The target is a DOMON-like domain-containing protein from Alphaproteobacteria. The binding site lies mostly on its β-strands, running from E17, Q19 and E21 across W29, R31, H33 and E35 to the segment from D109 to H114, which includes a short loop. Nearby are S15, E118 and T120.

Target sequence: MLIAHPEAPARAVESVEVQFELSPDGALWLRYHIEVPETDLTLPDPAERDRADGLWKTTCCELFLKQPGEPGYLEFNFSPSSQWAAYRFASYRDGGENLDIEPPAIFLDCSASHLALEATVQLPRGWTDAPLLAALSAVVEETDGTKSYWALRHPPGKPDFHHPDCFALTLGAPPPA

The starting design is a 72-residue minibinder: SVKNKKLPPGFPEEQVREIAREVIEENPGASMRELFRKFKAELAKRHPELTDDEIFYADMIFFDVYDEWMAQ

Folding the sequences together gives this model.
């Protein structure tokens, strides 16, 4: 269950939930589920499965990954348009260089009161050998221009998905026997 | 999750839960993603009458049943 940022309340979005699974081969499967009337949700136009910047300016599902004890992290953006982004940061908001990866697979299921975005991303080599810290988030734009910011945790102040406090999920590596 | 949610009238909740349990129990060692795919195929076969909205509720029930099963 993601939490809406209290300083940017949603109007018609009821909930945002995320299911996820990291496979042994380094494929991370994600399913973002947004409970919102279809007529209240702003979606970008369908596009080719290409990298793009600025996807977060409208409805966008996001994943951040961090290796424990390291200052750097990765950011992935998944658009309902099928466009995507992947960035590498050396430390908090320092960098944001394009990360060279296979294009994530993105699929969309819609209904009158729900949207599901399913993404599969192949993690870079070296990111599958130990547990990872993850932050899960989404920007949801409504047709009246309302934007809400959903995350596992929110630091004090304005929405900030890059903040270290957001990395509240542990992924990967089975526990030792 | 459908906890604290009102399901649509006439929604076959217990039958959906049973499909989820059967898929999980009959496929030991399968990943959650594989089990979810199998659940959706079986749901479509047994309940072709479900609307797209009802299918989303059924999907959330699958994840609730999976979580309960893993907690045992």
């Amino acid at each position: 269950m993601l939490i809406a940022h209290p300083e940017a309340p949603a109007r018609a979005v009821e909930s945002v939930e995320v299911q996820f699974e990291l496979s042994p081969d380094g494929a991370l499967w994600l399913r973002y589920h947004i409970e919102v009337p279809e007529t209240d949700l702003t979606l970008p136009d369908p596009a080719e499965r290409d990298r793009a910047d600025g996807l977060w300016k409208t409805t966008c599902c996001e994943l951040f990954l961090k290796q424990p004890g390291e200052p750097g992290y990765l950011e992935f953006n998944f658009s309902p348009s099928s466009q995507w982004a992947a960035y590498r940061f050396a430390s908090y908001r320092d960098g944001g260089e394009n990360l060279d990866i296979e294009p994530p697979a993105i699929f969309l299921d819609c209904s009158a009161s729900h949207l599901a975005l399913e993404a599969t991303v192949q993690l870079p080599r070296g990111w599958t050998d130990a547990p990872l810290l993850a932050a899960l988030s989404a920007v949801v734009e409504e047709t009246d221009g309302t934007k809400s910011y959903w995350a596992l945790r929110h630091p004090p102040g304005k929405p900030d998905f890059h903040h270290p406090d957001c990395f509240a999920l542990t992924l990967g590596a089975p526990p030792p026997a | 999750s459908v906890k604290n949610k009102k399901l649509p009238p006439g929604f076959p909740e217990e039958q959906v839960r049973e499909i989820a349990r059967e898929v999980i129990e009959e496929n030991p060692g399968a990943s959650m993603r594989e089990l979810f795919r199998k659940f959706k195929a079986e749901l479509a076969k047994r309940h072709p009458e479900l609307t797209d909205d009802e299918i989303f509720y059924a999907d959330m029930i699958f994840f609730d049943v999976y979580d309960e099963w893993m907690a045992q």

Its second helix carries M32, R33 and F36 against target W29. Its third helix places D59 and F63 by target R31, and D53, F56 and Y57 by target H114. All structures and binding effects described here are computed predictions rather than measurements. Each step makes substitutions in the baseline, the best binder found up to that point.

## Step 1: S31G and F56A

Binder S31, in a loop, only grazes target E21, while F56 packs against target H33, H114, L115 and A116. The predicted verdict on the pair is strongly detrimental, and the baseline stays. No reliable bound pose emerges. Alanine may leave a gap that nothing in this variant makes up for, though the glycine's effect cannot be separated.

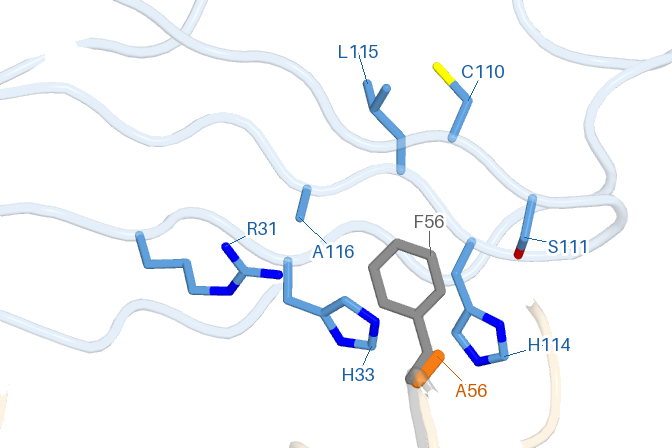
F56A laid onto the baseline pose near target H33, H114 and L115, with the old side chain gray, the new one orange and target residues blue. Here and below, any dashes link polar atoms that lie close in one sampled model; the text follows the consensus of the predictions, so the two can differ.

## Step 2: M32L and F56A

Binder M32 rests on target E21 and W29 and hydrogen-bonds to E21 through its backbone. F56 again gives up its ring beside target H33 and H114. What the pair produces is much weaker predicted binding, so it is dropped. The model cannot place this variant with confidence. Branched leucine may fit differently from flexible methionine, and is unlikely to offset contacts lost at distant position 56.

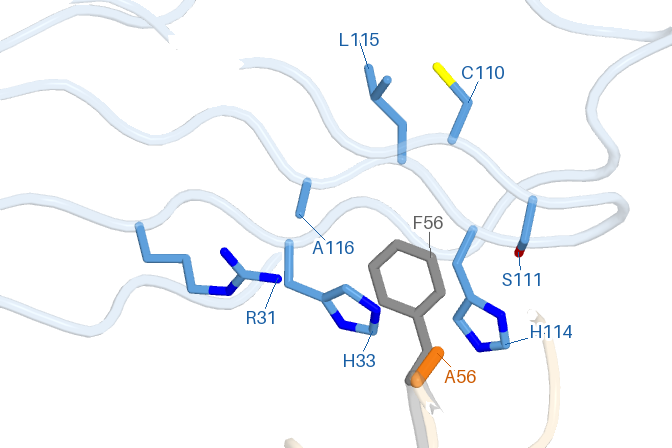
F56A overlaid on the baseline pose, with target H33, S111 and H114.

## Step 3: H47L and F56A

Binder H47 is a loop residue with no lasting target contact, whereas F56 lies against target H33 and H114 to A116. Introduced together, these substitutions are predicted to impair binding severely, and are discarded. Again the pose is uncertain. Three variants sharing F56A have now fared alike, suggesting that the ring is missed in these particular surroundings.

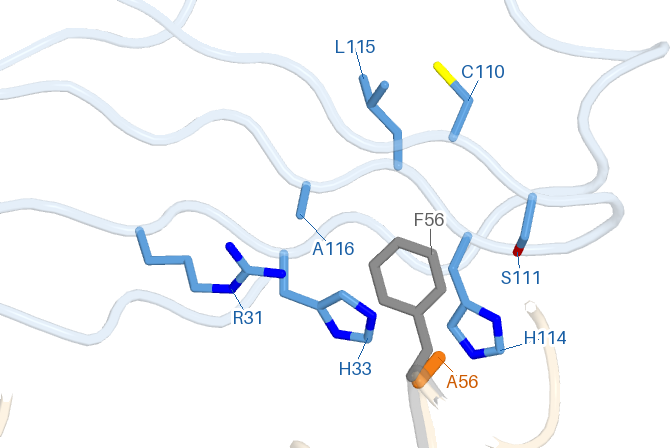
F56A set onto the baseline pose beside target H33, L115 and A116.

## Step 4: S31K, R33V and Y57N

Binder S31 brushes target E21, and Y57 packs on target H114. R33 lies on target W29, hydrogen-bonds to T120 and reaches E21 with its backbone. The computed verdict is heavily unfavorable, leaving the baseline unchanged. No dependable complex is found. Valine can neither stretch along tryptophan nor offer a side-chain hydrogen bond, and asparagine gives H114 less surface, so several losses may add up.

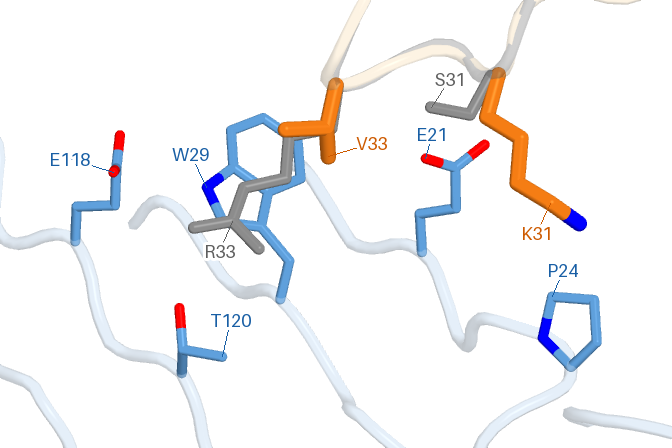
R33V and S31K laid onto the baseline pose near target E21, W29 and T120.

## Step 5: F36Y and F56I

Binder F36 packs on target W29 and R31, and F56 on the patch around target H33 and H114. The substitutions yield far weaker modelled binding and are not kept. The variant has no convincing pose. Isoleucine remains hydrophobic but branches close to the backbone, which may suit this spot poorly, while tyrosine adds a hydroxyl that must be accommodated.

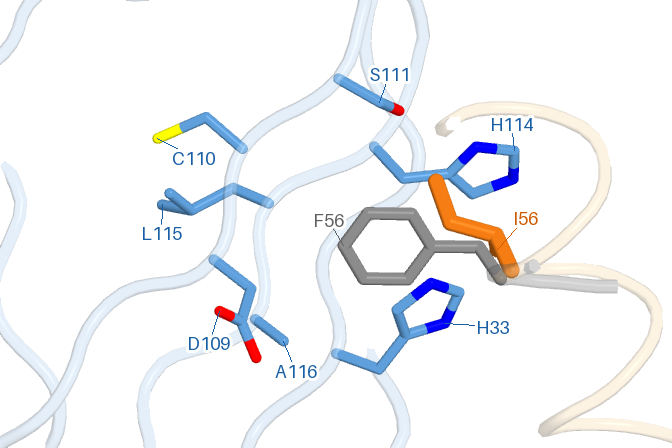
F56I overlaid on the baseline pose among target H33, H114 and L115.

## Step 6: M32Q, Y57F and D59E

Binder M32 touches target E21 and W29, Y57 leans on target H114, and D59 forms a salt bridge with target R31. In this binder, the trio has essentially no effect on predicted binding, and the baseline is retained.

Q32 keeps the W29 packing and the backbone bond to E21, and adds a hydrogen bond to the backbone of target F20. E59 preserves the salt bridge. F57 hardly reaches H114, and binder D53 loses its hydrogen bond to that residue. Gains and losses may cancel, but the result suggests room for a polar side chain at 32 and either acid at 59.

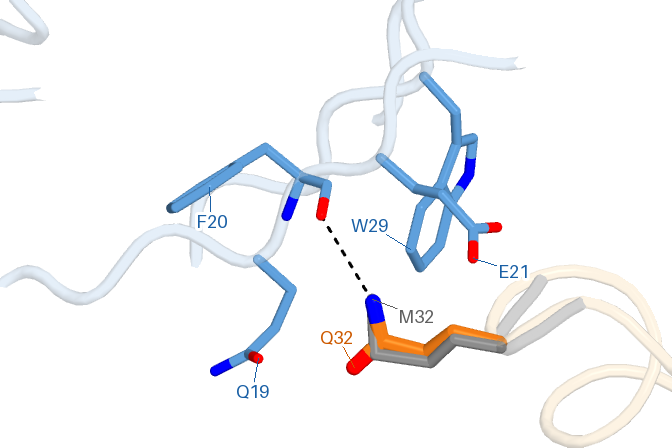
M32Q beside target Q19, F20, E21 and W29.

## Step 7: L35N and D67E

Neither binder L35, in the second helix, nor D67, in the third, makes steady contact with the target. The predicted verdict is beneficial, and this variant becomes the baseline.

The new side chains make no steady contact either. Elsewhere, binder S31 gains a hydrogen bond to target E21, while D53 loses its bond to target H114. A subtle shift in how the helices sit is possible, but the contacts do not explain the gain, and neither substitution can be credited alone.

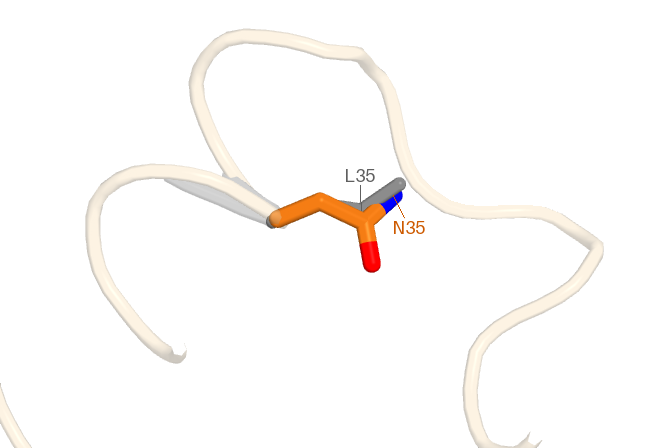
L35N, with no target residue close enough to be drawn.

## Step 8: K5Y, D52S and F56Y

Binder K5 forms a salt bridge with target E35, and D52 skims target S111. In the new baseline, F56 contacts target H33, D109 to S111 and H114 to A116. What these substitutions produce is much weaker computed binding, and they are rejected.

S52 packs on S111, but Y5 has no steady contact and Y56 retains only H33 and H114. The backbone hydrogen bond from binder S1 to target E17 also disappears. The likely costs are a loosened N-terminus and a hydroxyl that keeps the ring at 56 from seating as before.

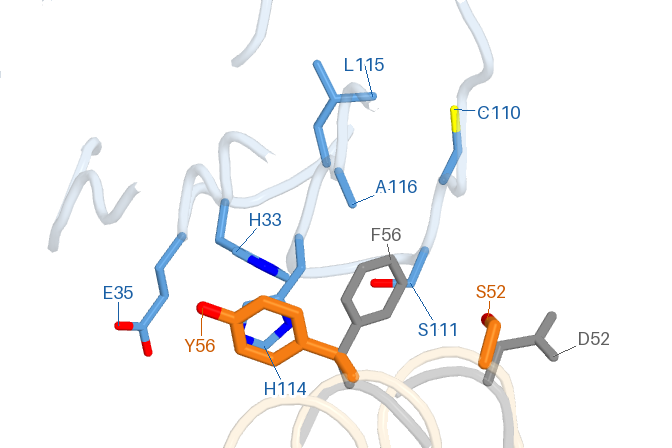
F56Y and D52S near target H33, S111 and H114.

## Step 9: M32Q, F56L and Y57F

Binder M32 sits on target E21 and W29, F56 covers the patch around target H33, and Y57 touches target H114. Introducing the three substitutions sharply impairs predicted binding, so the baseline stands. The model settles on no clear pose. Because M32Q and Y57F were tolerated in step 6, suspicion falls on the fit of leucine at 56, although the backgrounds differ.

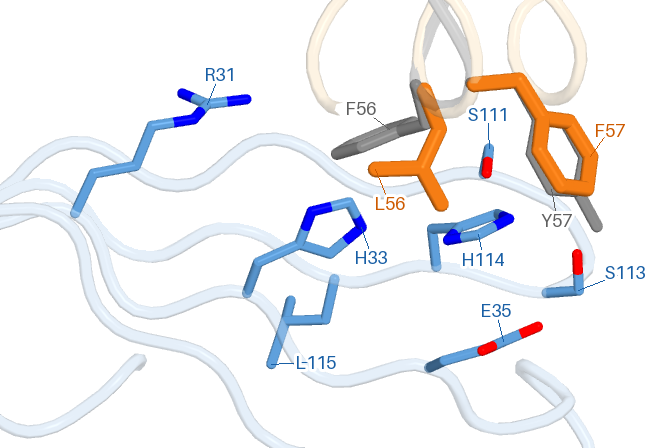
F56L and Y57F laid onto the baseline pose near target H33, S111 and H114.

## Step 10: R33K, F56Y and F63L

Binder R33 engages target E21, W29 and T120, F56 adjoins target H33 and H114, and F63 packs on target Q19, W29 and R31. The modelled verdict is strongly detrimental, and nothing is carried forward. No trustworthy pose results. Lysine keeps the charge but lacks arginine's flat guanidinium group, and leucine lacks an aromatic face, so packing on W29 may suffer twice, alongside any cost of Y56.

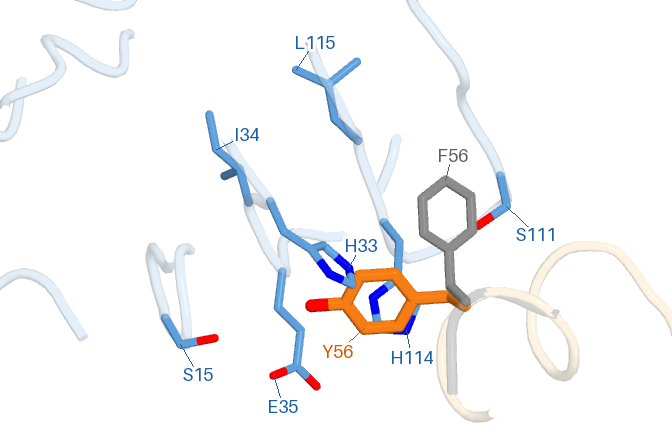
F56Y overlaid on the baseline pose by target H33, E35 and H114.

## Step 11: F36Y and F56Y

Each substitution adds a hydroxyl to a binder ring: F36 against target W29 and R31, and F56 against the patch around target H33 and H114. The pair produces weaker predicted binding and is set aside.

Y36 keeps its packing and adds a hydrogen bond to R31. Y56, as in step 8, touches only H33 and H114. That repeated loss of contacts makes position 56 the likelier cause, though neither change is tested alone.

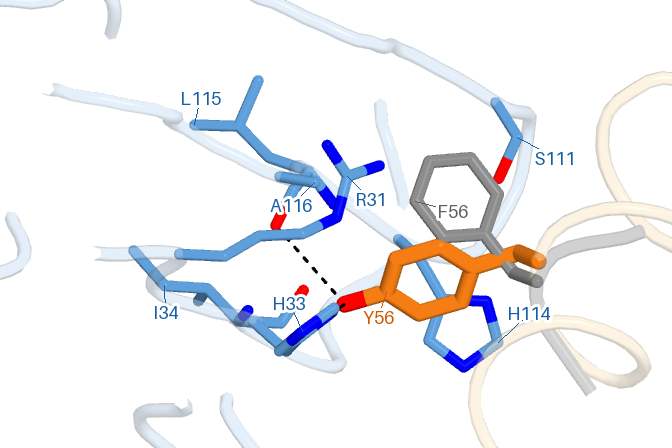
F56Y among target R31, H33, H114 and L115.

## Step 12: F36W, F56L and Y57W

Binder F36 lies on target W29 and R31, while F56 and Y57 share target H114. Once introduced, the substitutions are expected to impair binding greatly, and the baseline holds. The bound arrangement is unresolved. Two bulky indoles may crowd the interface, and leucine at 56 may again fit poorly.

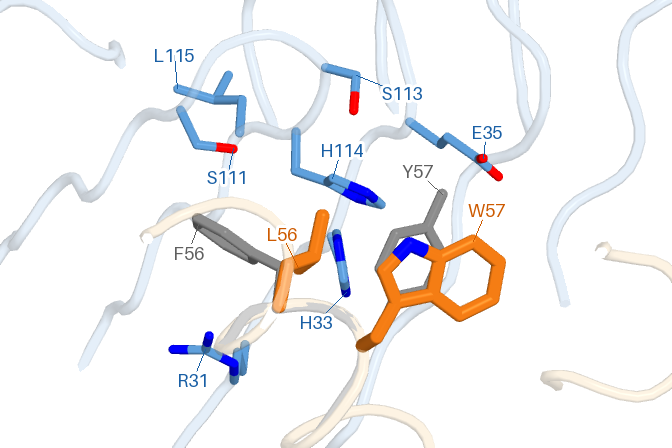
F56L and Y57W set onto the baseline pose near target H33, S113 and H114.

## Step 13: R33F and F63Y

Binder R33 and F63 both pack on target W29, with R33 also bonding to E21 and T120, and F63 touching Q19 and R31. The prediction judges this variant markedly detrimental, so it is dropped. No pose is well supported. Phenylalanine has no side-chain donor for T120, and a hydroxyl at 63 may lack space or a partner.

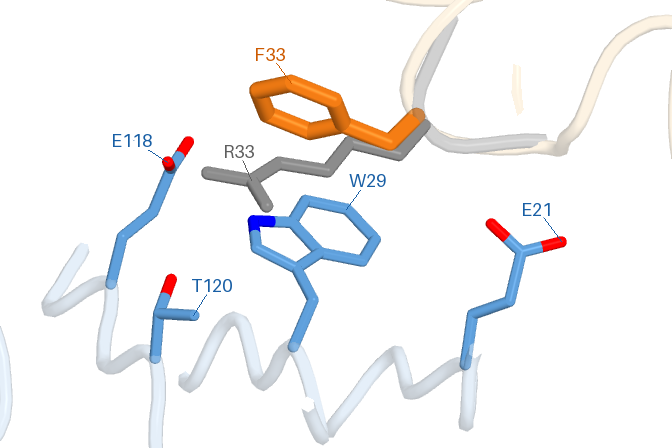
R33F laid onto the baseline pose near target E21, W29 and T120.

## Step 14: D52S, D53T and F63R

Binder D52 grazes target S111. D53 hydrogen-bonds to target S111 and S113 and to the backbone of A112 and S113, while F63 covers target Q19, W29 and R31. What the changes produce is far weaker modelled binding, and they are discarded. The variant cannot be positioned reliably. Threonine probably cannot reproduce the carboxylate's network, and arginine at 63 would bring positive charge close to target R31.

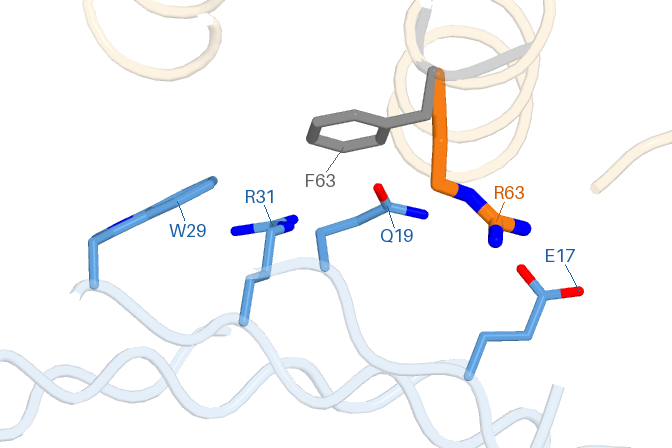
F63R overlaid on the baseline pose by target Q19, W29 and R31.

## Step 15: K5M, S31Q and F63L

Binder K5 pairs with target E35, S31 hydrogen-bonds to target E21, and F63 rests on target Q19, W29 and R31. Placed in this binder, the substitutions badly impair predicted binding, and the baseline remains. No credible pose is obtained. Methionine cannot form the salt bridge and leucine offers less flat surface, either of which could contribute.

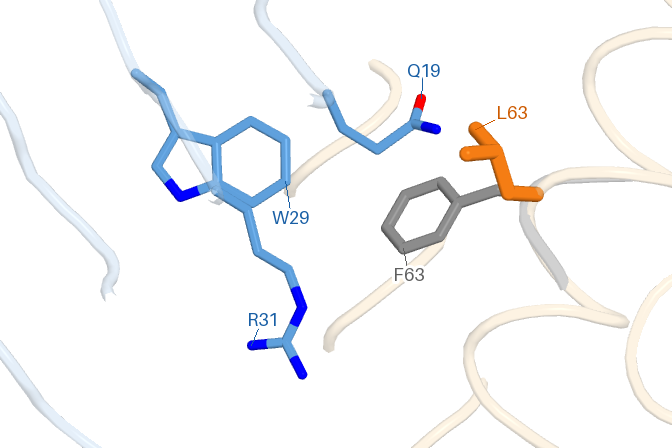
F63L set onto the baseline pose against target Q19, W29 and R31.

## Step 16: S31P, R33H and D53L

Binder S31 and R33 both hydrogen-bond to target E21, and R33 also contacts W29 and T120. D53 holds the target's S111 to S113 turn. The computed verdict is severely detrimental, and the variant is rejected. Its pose is indeterminate. Histidine may be too short to replace arginine, leucine has no polar side-chain atoms for the turn, and proline may distort the approach to the second helix.

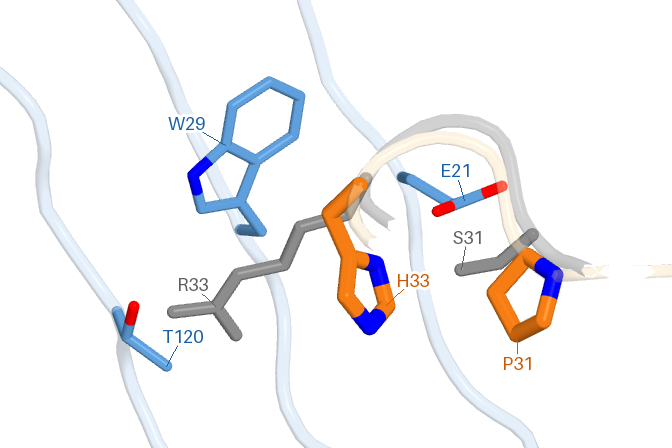
R33H and S31P laid onto the baseline pose near target E21, W29 and T120.

## Step 17: S31G, F56A and M60L

Binder S31 hydrogen-bonds to target E21, F56 spans the patch around target H33 and H114, and M60 packs on H33. Together the substitutions produce tighter predicted binding, and all three enter the baseline.

G31 only brushes E21, A56 touches just H114, and L60 packs on H33. Binder D53 gains packing on target S111, M32 stops packing on E21, and D59 comes near the like-charged target D109.

S31G and F56A fared very badly in step 1. This variant differs from that one by M60L, L35N and D67E, so some or all of those change the result. Leucine, one helical turn from 56, may help the helix settle once the ring is gone, but the contacts alone do not account for the gain.

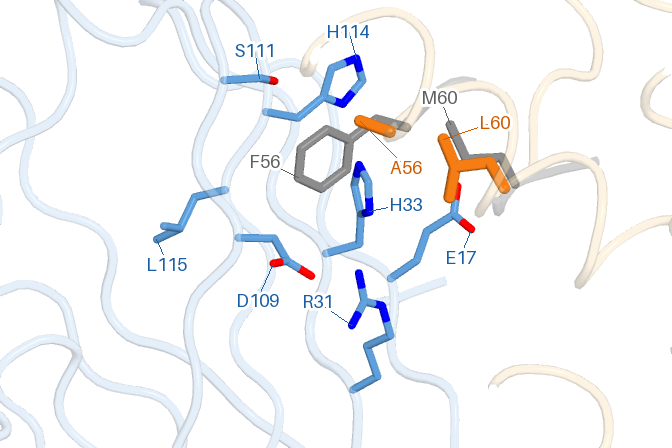
F56A and M60L near target R31, H33, D109 and H114.

## Step 18: R33E and E67R

Binder R33 contacts target E21, W29 and T120, while E67 now grazes target Q19. When introduced, these charge reversals are predicted to impair binding drastically, and the baseline is kept. No confident complex appears. Glutamate at 33 would put negative charge near target E21 and give up arginine's contacts, a plausible cause, although E67R may contribute.

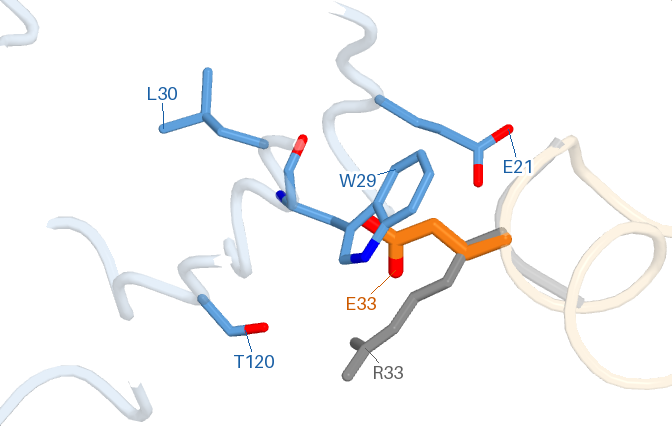
R33E overlaid on the baseline pose beside target E21, W29 and T120.

## The resulting design

The best design overall is that of step 17: SVKNKKLPPGFPEEQVREIAREVIEENPGAGMRENFRKFKAELAKRHPELTDDEIAYADLIFFDVYEEWMAQ

It carries S31G, L35N, F56A, M60L and D67E. Its modelled interface is confident, and its predicted binding is far better than that of the starting design.

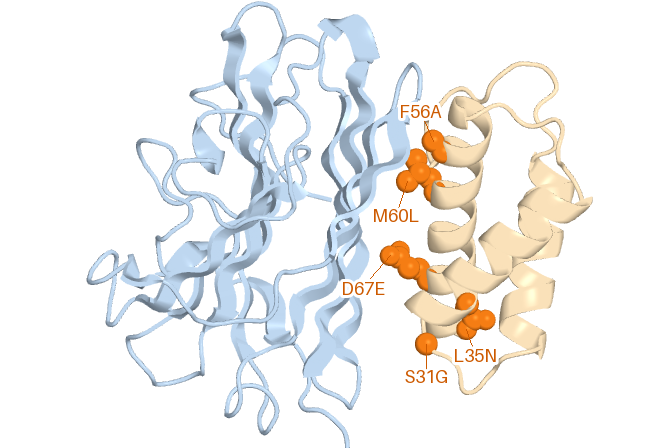
The whole final complex, with the target pale blue, the binder pale orange and side chains that differ from the start as orange spheres.

## What the predictions favor

Around target W29 and R31, the predictions favor binder arginine at 33 and phenylalanine at 36 and 63, with the backbone of 32 and 33 bonding to target E21. Methionine at 32 is retained, though glutamine appears tolerable. They also favor aspartate at 53 for the target's S111 to S113 turn, an acid at 59 for target R31, an aromatic ring at 57 by target H114, and lysine at 5 for target E35. Every variant replacing binder K5, R33, D53 or F63 is predicted to bind much worse, but always with other substitutions present, so their individual importance is inferred.

By target H33 and H114, the favored combination is binder A56 with L60, in a design also carrying G31, N35 and E67. Without that setting, the predictions favor phenylalanine at 56 over alanine, leucine, isoleucine or tyrosine. They argue against removing that ring without accompanying changes, against adding a hydroxyl to it, and against placing an acid at 33 near target E21 or a positive charge at 63 near target R31.